Biochemist: What are the target and the starting design?

Structural biologist: The target is a phosphoesterase from Alkaliphilus, possibly one domain of it: MKIGVIGDSHQVYQNIKAAMENLKDVELIIHTGDHYEDLVFIRRTYNIEAIGVKGNCDYTGEDEIITTINGRNFFICHGDHYNVKFNLFDLYNKAKELRADVAIFGHTHIPFNRIEGNILFINPGSISYPRGSSSKCCCILELGRDINVKHMTI

The starting design is a 63-residue minibinder: QRTYTFIELFKLFTRYRWEEAERNGKYDGLQIMTLSDFEAMLANPTPEAAASWARFLAELRRQ

The predicted pose of the binder on its target:
């Protein structure tokens, strides 16, 4: 099962379209917020299953999603409520409390892909305004026996 | 009290690092730190990490 992950797109529709060119054959889009309306644009324009959370710039949408995908527990948030710009301590503790296998966040505009305490932490970066010398990027999760993560420049 | 737990130092230091990058407008190489990263840094810091840590401790003493 392939999942596309996009975040911090900030209504730059040209960049959303560019990202979607890299997300061929994904079965689900996860959007990490900023802006929630970009999720609506993706769902409508590409007729694809898409879920997402509101970010710190959003007024509508769910704060967090906790769901099982392909037998794995996913925790999806924007990350602003967990101070992810500074460190992952509060996010880690919440993900552990929820018994998450995968924690997906945004907000920092910096891609992240690391296992910590048997939890896979993923940030897709920003397709619009990258930070930390990163490029405009998104990522694909391939759920099989293992979880393979690939960040892609757009 | 004037003592800091390990977790308090981690949170204060990681905030200090981000805020220093913002003041200087220099985000190059900035990565989000986990607790494991902090432990590894304290055990065997690079020269740049050691300097950042020293600046942080100096700032902390002024408070």
């Amino acid at each position: 099962m392939k999942i596309g992950v996009i975040g911090d797109s900030h209504q730059v529709y040209q960049n959303i379209k560019a990202a979607m060119e890299n997300l061929k054959d994904v079965e689900l889009i996860i959007h990490t917020g900023d802006h929630y309306e970009d999720l609506v644009f993706i769902r409508r324009t590409y007729n694809i299953e898409a879920i997402g959370v509101k970010g710190n710039c959003d007024y509508t949408g769910e704060d967090e999603i906790i769901t099982t995908i392909n037998g794995r527990n996913f925790f999806i948030c924007h990350g602003d409520h967990y101070n992810v710009k500074f460190n992952l301590f509060d996010l880690y503790n919440k993900a552990k409390e929820l018994r998450a296998d995968v924690a997906i966040f945004g907000h920092t505009h910096i891609p992240f892909n690391r296992i910590e305490g048997n939890i896979l932490f993923i940030n897709p970066g920003s397709i619009s305004y990258p930070r930390g010398s990163s490029s405009k990027c998104c990522c694909i999760l391939e759920l099989g026996r293992d979880i393979n993560v690939k960040h892609m420049t757009i | 009290q004037r003592t800091y737990t390990f977790i308090e130092l981690f949170k204060l230091f990681t905030r200090y690092r981000w805020e220093e990058a913002e003041r200087n407008g220099k985000y190059d190489g900035l990565q989000i730190m986990t607790l494991s990263d902090f432990e590894a840094m304290l055990a065997n810091p690079t020269p740049e990490a050691a300097a950042s840590w020293a600046r942080f401790l100096a700032e902390l003493r002024r408070q």

Biochemist: Where do they meet?

Structural biologist: The binder's first helix lies along the target's Lys85 to Asp90, a stretch that includes Phe86, Asn87 and Phe89. A binder loop settles against the target's Leu88, and the second helix reaches Arg114 and Glu116 on a target strand. All structures and binding changes here are computed, with none measured in the lab.

Biochemist: With that design as the baseline, what does E22D do in the first helix?

Structural biologist: Predicted affinity falls. The binder's Glu22 only grazes the target's Lys85, whereas the shorter aspartate forms a salt bridge with it. The binder's Trp18 gains a hydrogen bond to the Lys85 backbone, and its Ile32 shifts from Lys85 toward the target's Phe105 and Phe112. These contacts don't explain the decline.

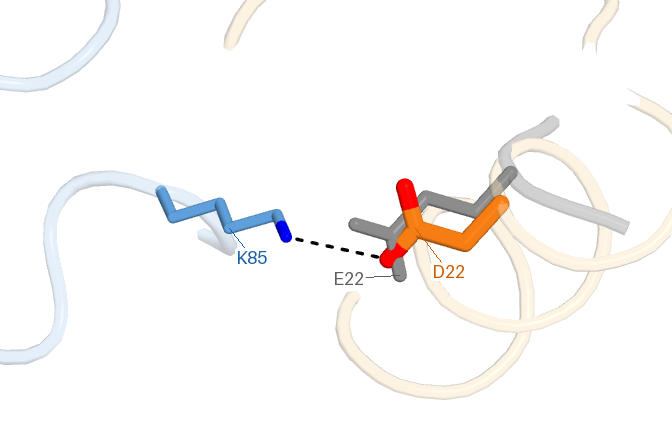
E22D beside the target's Lys85, with the old side chain gray, the new one orange and target residues blue. Each close-up shows one of several predicted models, with close polar atoms joined by dashes; the text follows the consensus of the predictions, so the two can differ.

Biochemist: What about S36A, in the second helix?

Structural biologist: It is predicted to be harmless. Alanine lacks the hydroxyl that bonds the binder's Ser36 to the target's Glu116, so that hydrogen bond appears dispensable. With no gain, the baseline keeps serine.

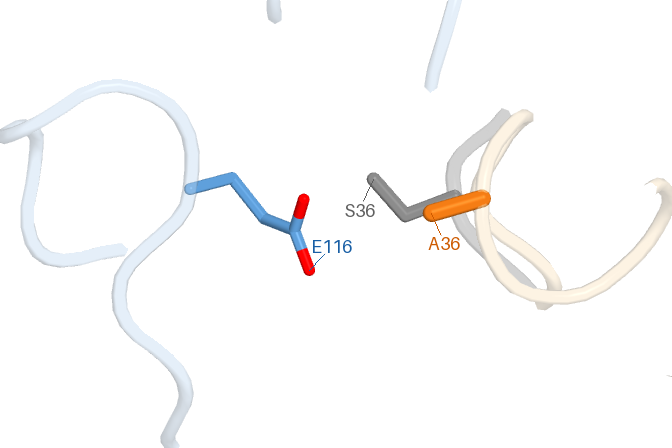
S36A with the target's Glu116.

Biochemist: And S36Y at the same position?

Structural biologist: That candidate underperforms in silico. Tyrosine rests against the target's Glu116 without the hydrogen bond. Since alanine gives up the same bond at no cost, the likelier problem is a bulky ring beside the carboxylate.

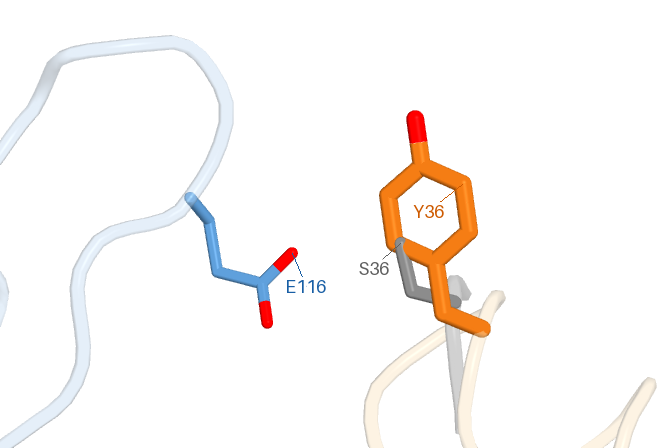
S36Y alongside the target's Glu116.

Biochemist: How does T14S fare, in the first helix?

Structural biologist: Predicted affinity holds about level. Serine drops threonine's methyl but keeps the hydroxyl, and it still touches and hydrogen-bonds to the target's Asn87. The binder's loop contacts shift somewhat, and the mutation is not carried forward.

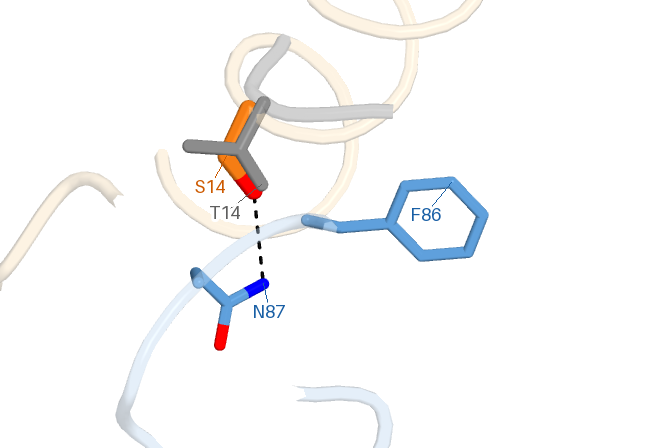
T14S with the target's Phe86 and Asn87.

Biochemist: What happens with L35Y, in the second helix?

Structural biologist: It is expected to hurt. The binder's Leu35 just brushes the target's Phe89, and tyrosine makes no lasting contact with the target. So little is lost directly that I suspect an effect on the binder's own packing.

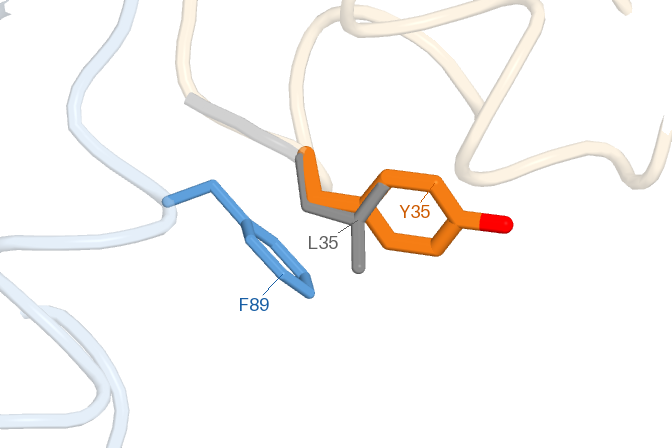
L35Y and the target's Phe89.

Biochemist: And L35V together with D37E?

Structural biologist: The pair makes a poorer predicted binder, with no reliable pose to inspect. In the baseline, the binder's Asp37 forms a salt bridge with the target's Arg114. Glutamate keeps the charge but extends its reach, while valine at 35 is less suited to a helix than leucine. Either could be responsible.

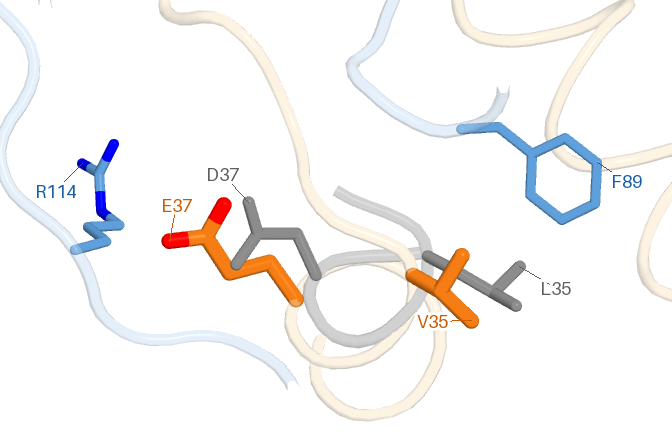
L35V and D37E with the target's Phe89 and Arg114.

Biochemist: What do F10M and R15K do in the first helix?

Structural biologist: Together they lower predicted affinity. The binder's Phe10 lies against the target's Asn87 and Phe89, and methionine keeps only the Phe89 contact. Lysine at 15 still meets the target's Phe86, as arginine does. Both swaps replace a flat group with a narrower, flexible one, which may cover this surface less well, but their effects can't be separated.

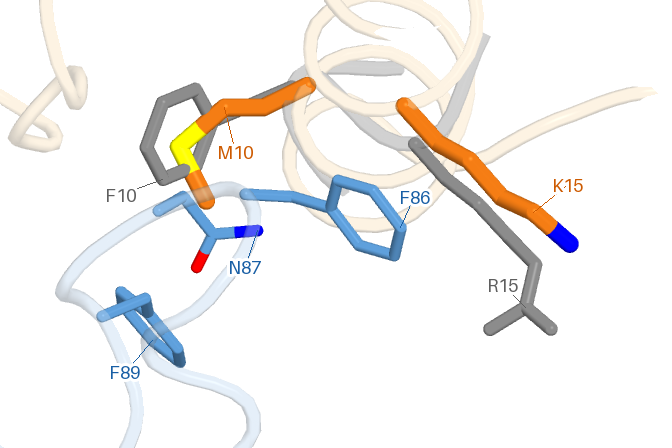
F10M and R15K with the target's Phe86, Asn87 and Phe89.

Biochemist: How about F10H with K11Y?

Structural biologist: This candidate underperforms in silico, and its placement on the target is uncertain. In the baseline both binder residues touch the target's Phe89, and Lys11 also pairs with the target's Asp90. Histidine is more polar than phenylalanine and tyrosine has no positive charge, so either mutation might unsettle that patch.

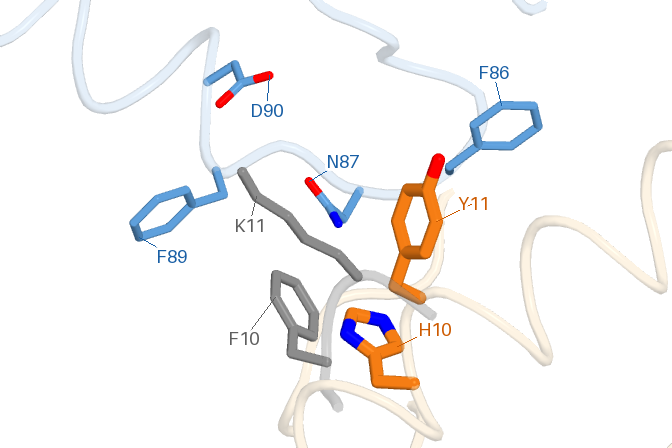
F10H and K11Y with the target's Phe86, Asn87, Phe89 and Asp90.

Biochemist: And R15M combined with L35A?

Structural biologist: Predicted affinity falls sharply, and no dependable pose emerges. Methionine removes the charged group from the binder residue lying on the target's Phe86, while alanine strips hydrophobic bulk from the second helix. I can't assign the loss to either alone.

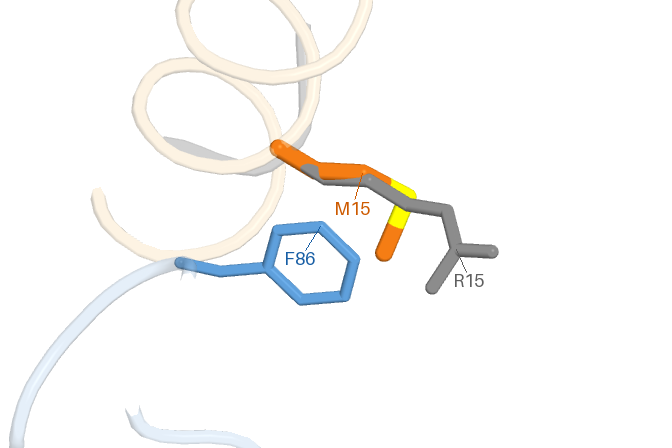
R15M with the target's Phe86.

Biochemist: What does I7V do, early in the first helix?

Structural biologist: It is predicted to be neutral. Valine is one carbon smaller but still reaches the target's Phe89, so either branched hydrophobic residue seems adequate. The baseline is still the starting design.

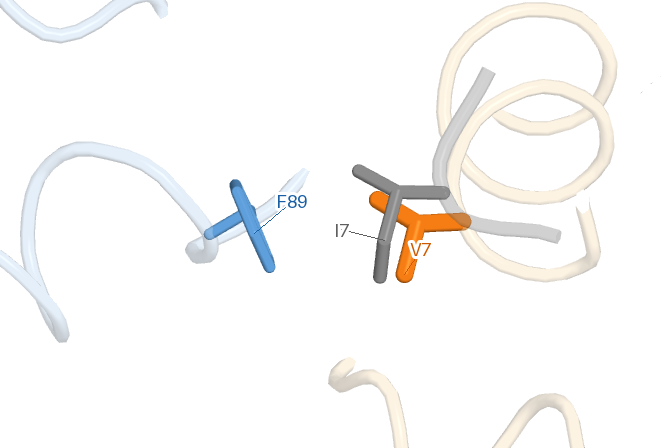
I7V next to the target's Phe89.

Biochemist: What about W18Y in the first helix, with I32L in the loop?

Structural biologist: That candidate outperforms in silico and becomes the baseline. Like tryptophan, the binder's Tyr18 lies against the target's Lys85 and Phe86, but it gives up Ile110 and gains a hydrogen bond to Arg131. The binder's Leu32 keeps the target's Asn87 and Leu88 while trading Lys85 and Thr108 for Phe105 and Phe112, natural partners for a hydrophobic side chain.

Biochemist: Which mutation matters more?

Structural biologist: Neither appears alone, so the credit is shared. Other contacts form too: the binder's Tyr27 meets the target's Arg131, and its Asp28 bonds to the backbone of the target's Ser133.

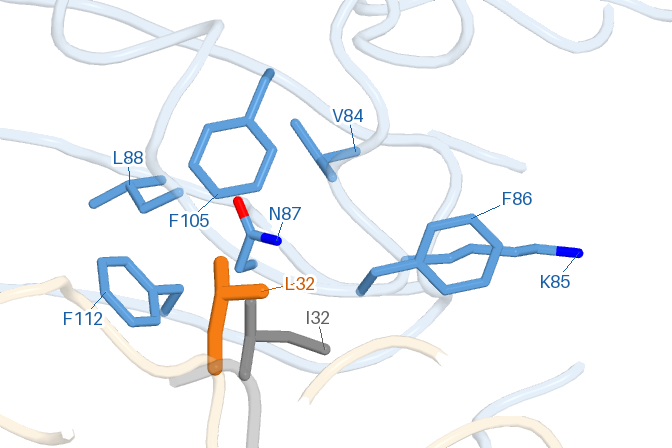
I32L among the target's Val84, Lys85, Phe86, Asn87, Leu88, Phe105 and Phe112.

Biochemist: On that baseline, how does R15L fare?

Structural biologist: It is predicted to be harmful. Leucine still touches the target's Phe86, so hydrophobic contact alone seems insufficient. Arginine can lay its flat, positive group against an aromatic ring, which may be what leucine lacks.

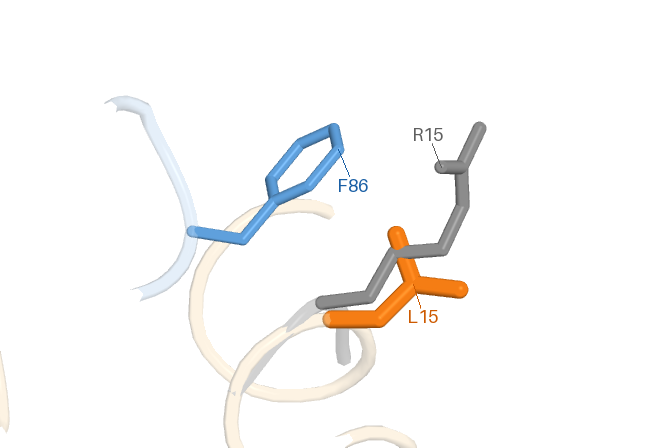
R15L with the target's Phe86.

Biochemist: And Y27D, in the loop?

Structural biologist: Predicted affinity rises, and this is the new baseline. The binder's Tyr27 leans on the target's Arg131, whereas aspartate nestles against Gly132 and hydrogen-bonds to the backbone of Gly132 and Ser133. A short carboxylate is well suited to a loop's exposed amide groups. The binder's Gln31 also gains a bond to the Gly132 backbone.

Biochemist: Is anything given up?

Structural biologist: The binder's Asp28 and Met33 lose their bonds to the backbone of the target's Ser133 and Leu88, respectively, and its Phe10 leaves the target's Phe89. The new loop contacts apparently outweigh that.

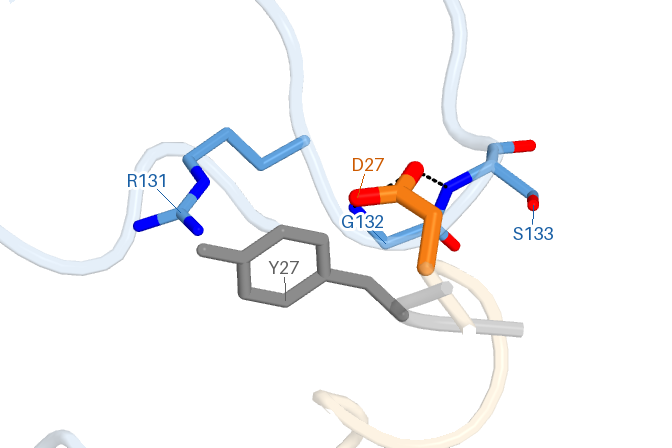
Y27D with the target's Arg131, Gly132 and Ser133.

Biochemist: What does T14L do?

Structural biologist: It gives a much poorer predicted binder, with no trustworthy pose. Leucine cannot make the hydrogen bond that the binder's Thr14 forms with the target's Asn87, and it is larger. Since serine is tolerated, the position probably needs a hydroxyl, a small size, or both.

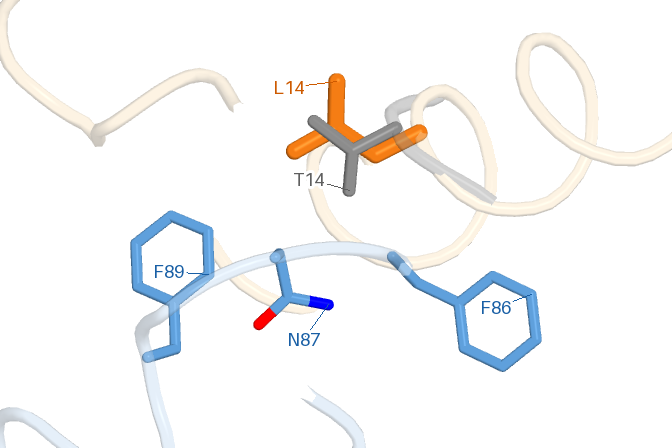
T14L with the target's Phe86, Asn87 and Phe89.

Biochemist: How about Y18L with D37S?

Structural biologist: The pair is expected to hurt badly. Leucine at 18 keeps the target's Phe86 but loses Lys85 and the hydrogen bond to Arg131. Serine at 37 hardly reaches the target's Arg114, and that salt bridge disappears. The binder's Lys11 and Gln31 lose polar contacts as well. With both sites altered, neither mutation can be singled out.

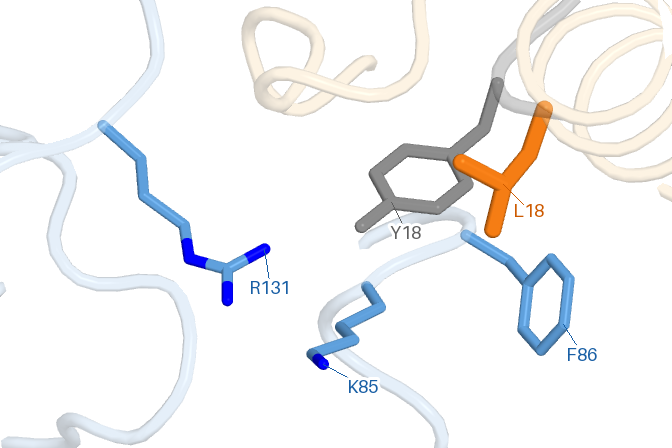
Y18L with the target's Lys85, Phe86 and Arg131.

Biochemist: And R15W?

Structural biologist: Predicted affinity drops steeply. Tryptophan still contacts the target's Phe86, but the binder's Asp27 loses its bond to the backbone of the target's Gly132. The large ring may nudge the binder out of position. Like leucine, it also lacks arginine's charge and long reach.

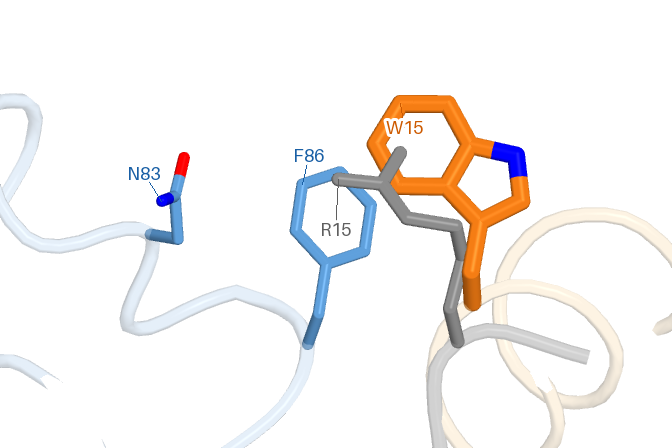
R15W with the target's Asn83 and Phe86.

Biochemist: What does T14S do on the current baseline?

Structural biologist: Here it is predicted to be helpful, and it is carried forward. Serine keeps the hydrogen bond to the target's Asn87 and adds contact with Phe86. The binder's Met33 forms a backbone-to-backbone bond with Phe86, and its Leu32 reaches the target's Val84, though its Lys11 loses the salt bridge to the target's Asp90.

Biochemist: Why does the same mutation behave differently?

Structural biologist: The binder now differs at 18, 27 and 32. Perhaps removing the methyl lets this version sit closer, so a mutation's value can depend on its surroundings.

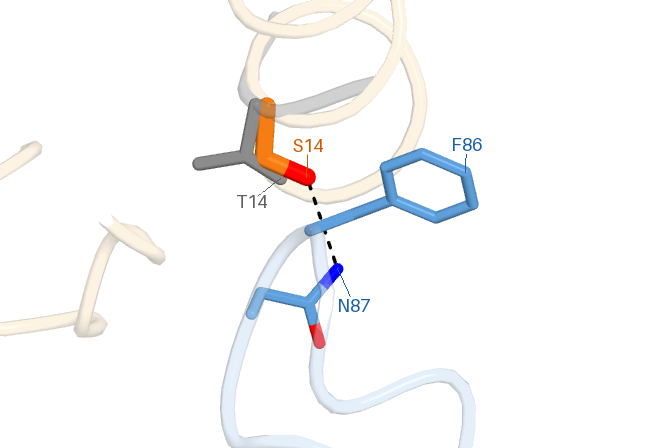
T14S beside the target's Phe86 and Asn87.

Biochemist: What about S14N with Q31M?

Structural biologist: That candidate underperforms severely in silico, without a credible pose. Asparagine is polar but bulkier than serine beside the target's Asn87, and methionine cannot reproduce the bond from the binder's Gln31 to the target's Gly132 backbone. Either could account for it, and both are discarded.

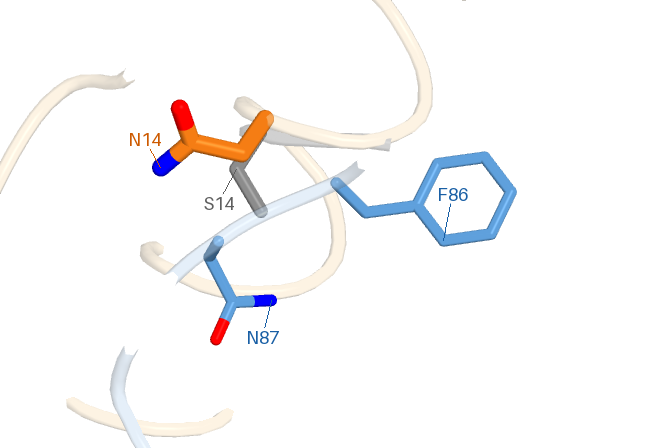
S14N with the target's Phe86 and Asn87.

Biochemist: Which design comes out best overall?

Structural biologist: The one carrying T14S, W18Y, Y27D and I32L. It is a far better predicted binder than the start, and its interface is modelled with confidence: QRTYTFIELFKLFSRYRYEEAERNGKDDGLQLMTLSDFEAMLANPTPEAAASWARFLAELRRQ

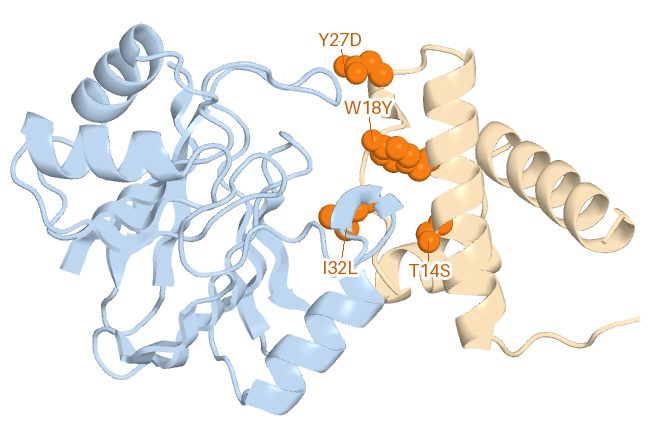
The final complex, with the target pale blue, the binder pale orange and side chains that differ from the start as orange spheres.

Biochemist: So what does this target want from a binder?

Structural biologist: Along the binder's first helix, the predictions favor a small hydroxyl residue at 14 for the target's Asn87, arginine at 15 against Phe86, and isoleucine or valine at 7 against Phe89. The best design also retains Phe10 and Lys11 beside that ring.

They also favor tyrosine at 18 together with leucine at 32, the first reaching the target's Arg131 and the second lying among Val84, Leu88, Phe105 and Phe112. Aspartate at 27 suits the target's Gly132 and Ser133 backbone, supported by the binder's Gln31. In the best design, the binder's Glu22 and Asp37 pair with the target's Arg131 and Arg114, though the evidence for Asp37 comes only from double mutations. Position 36 can be serine or alanine.

The predictions argue against bulk at 14, leucine or tryptophan at 15, tyrosine at 35 or 36, and aspartate at 22, despite the salt bridge it adds in the starting design.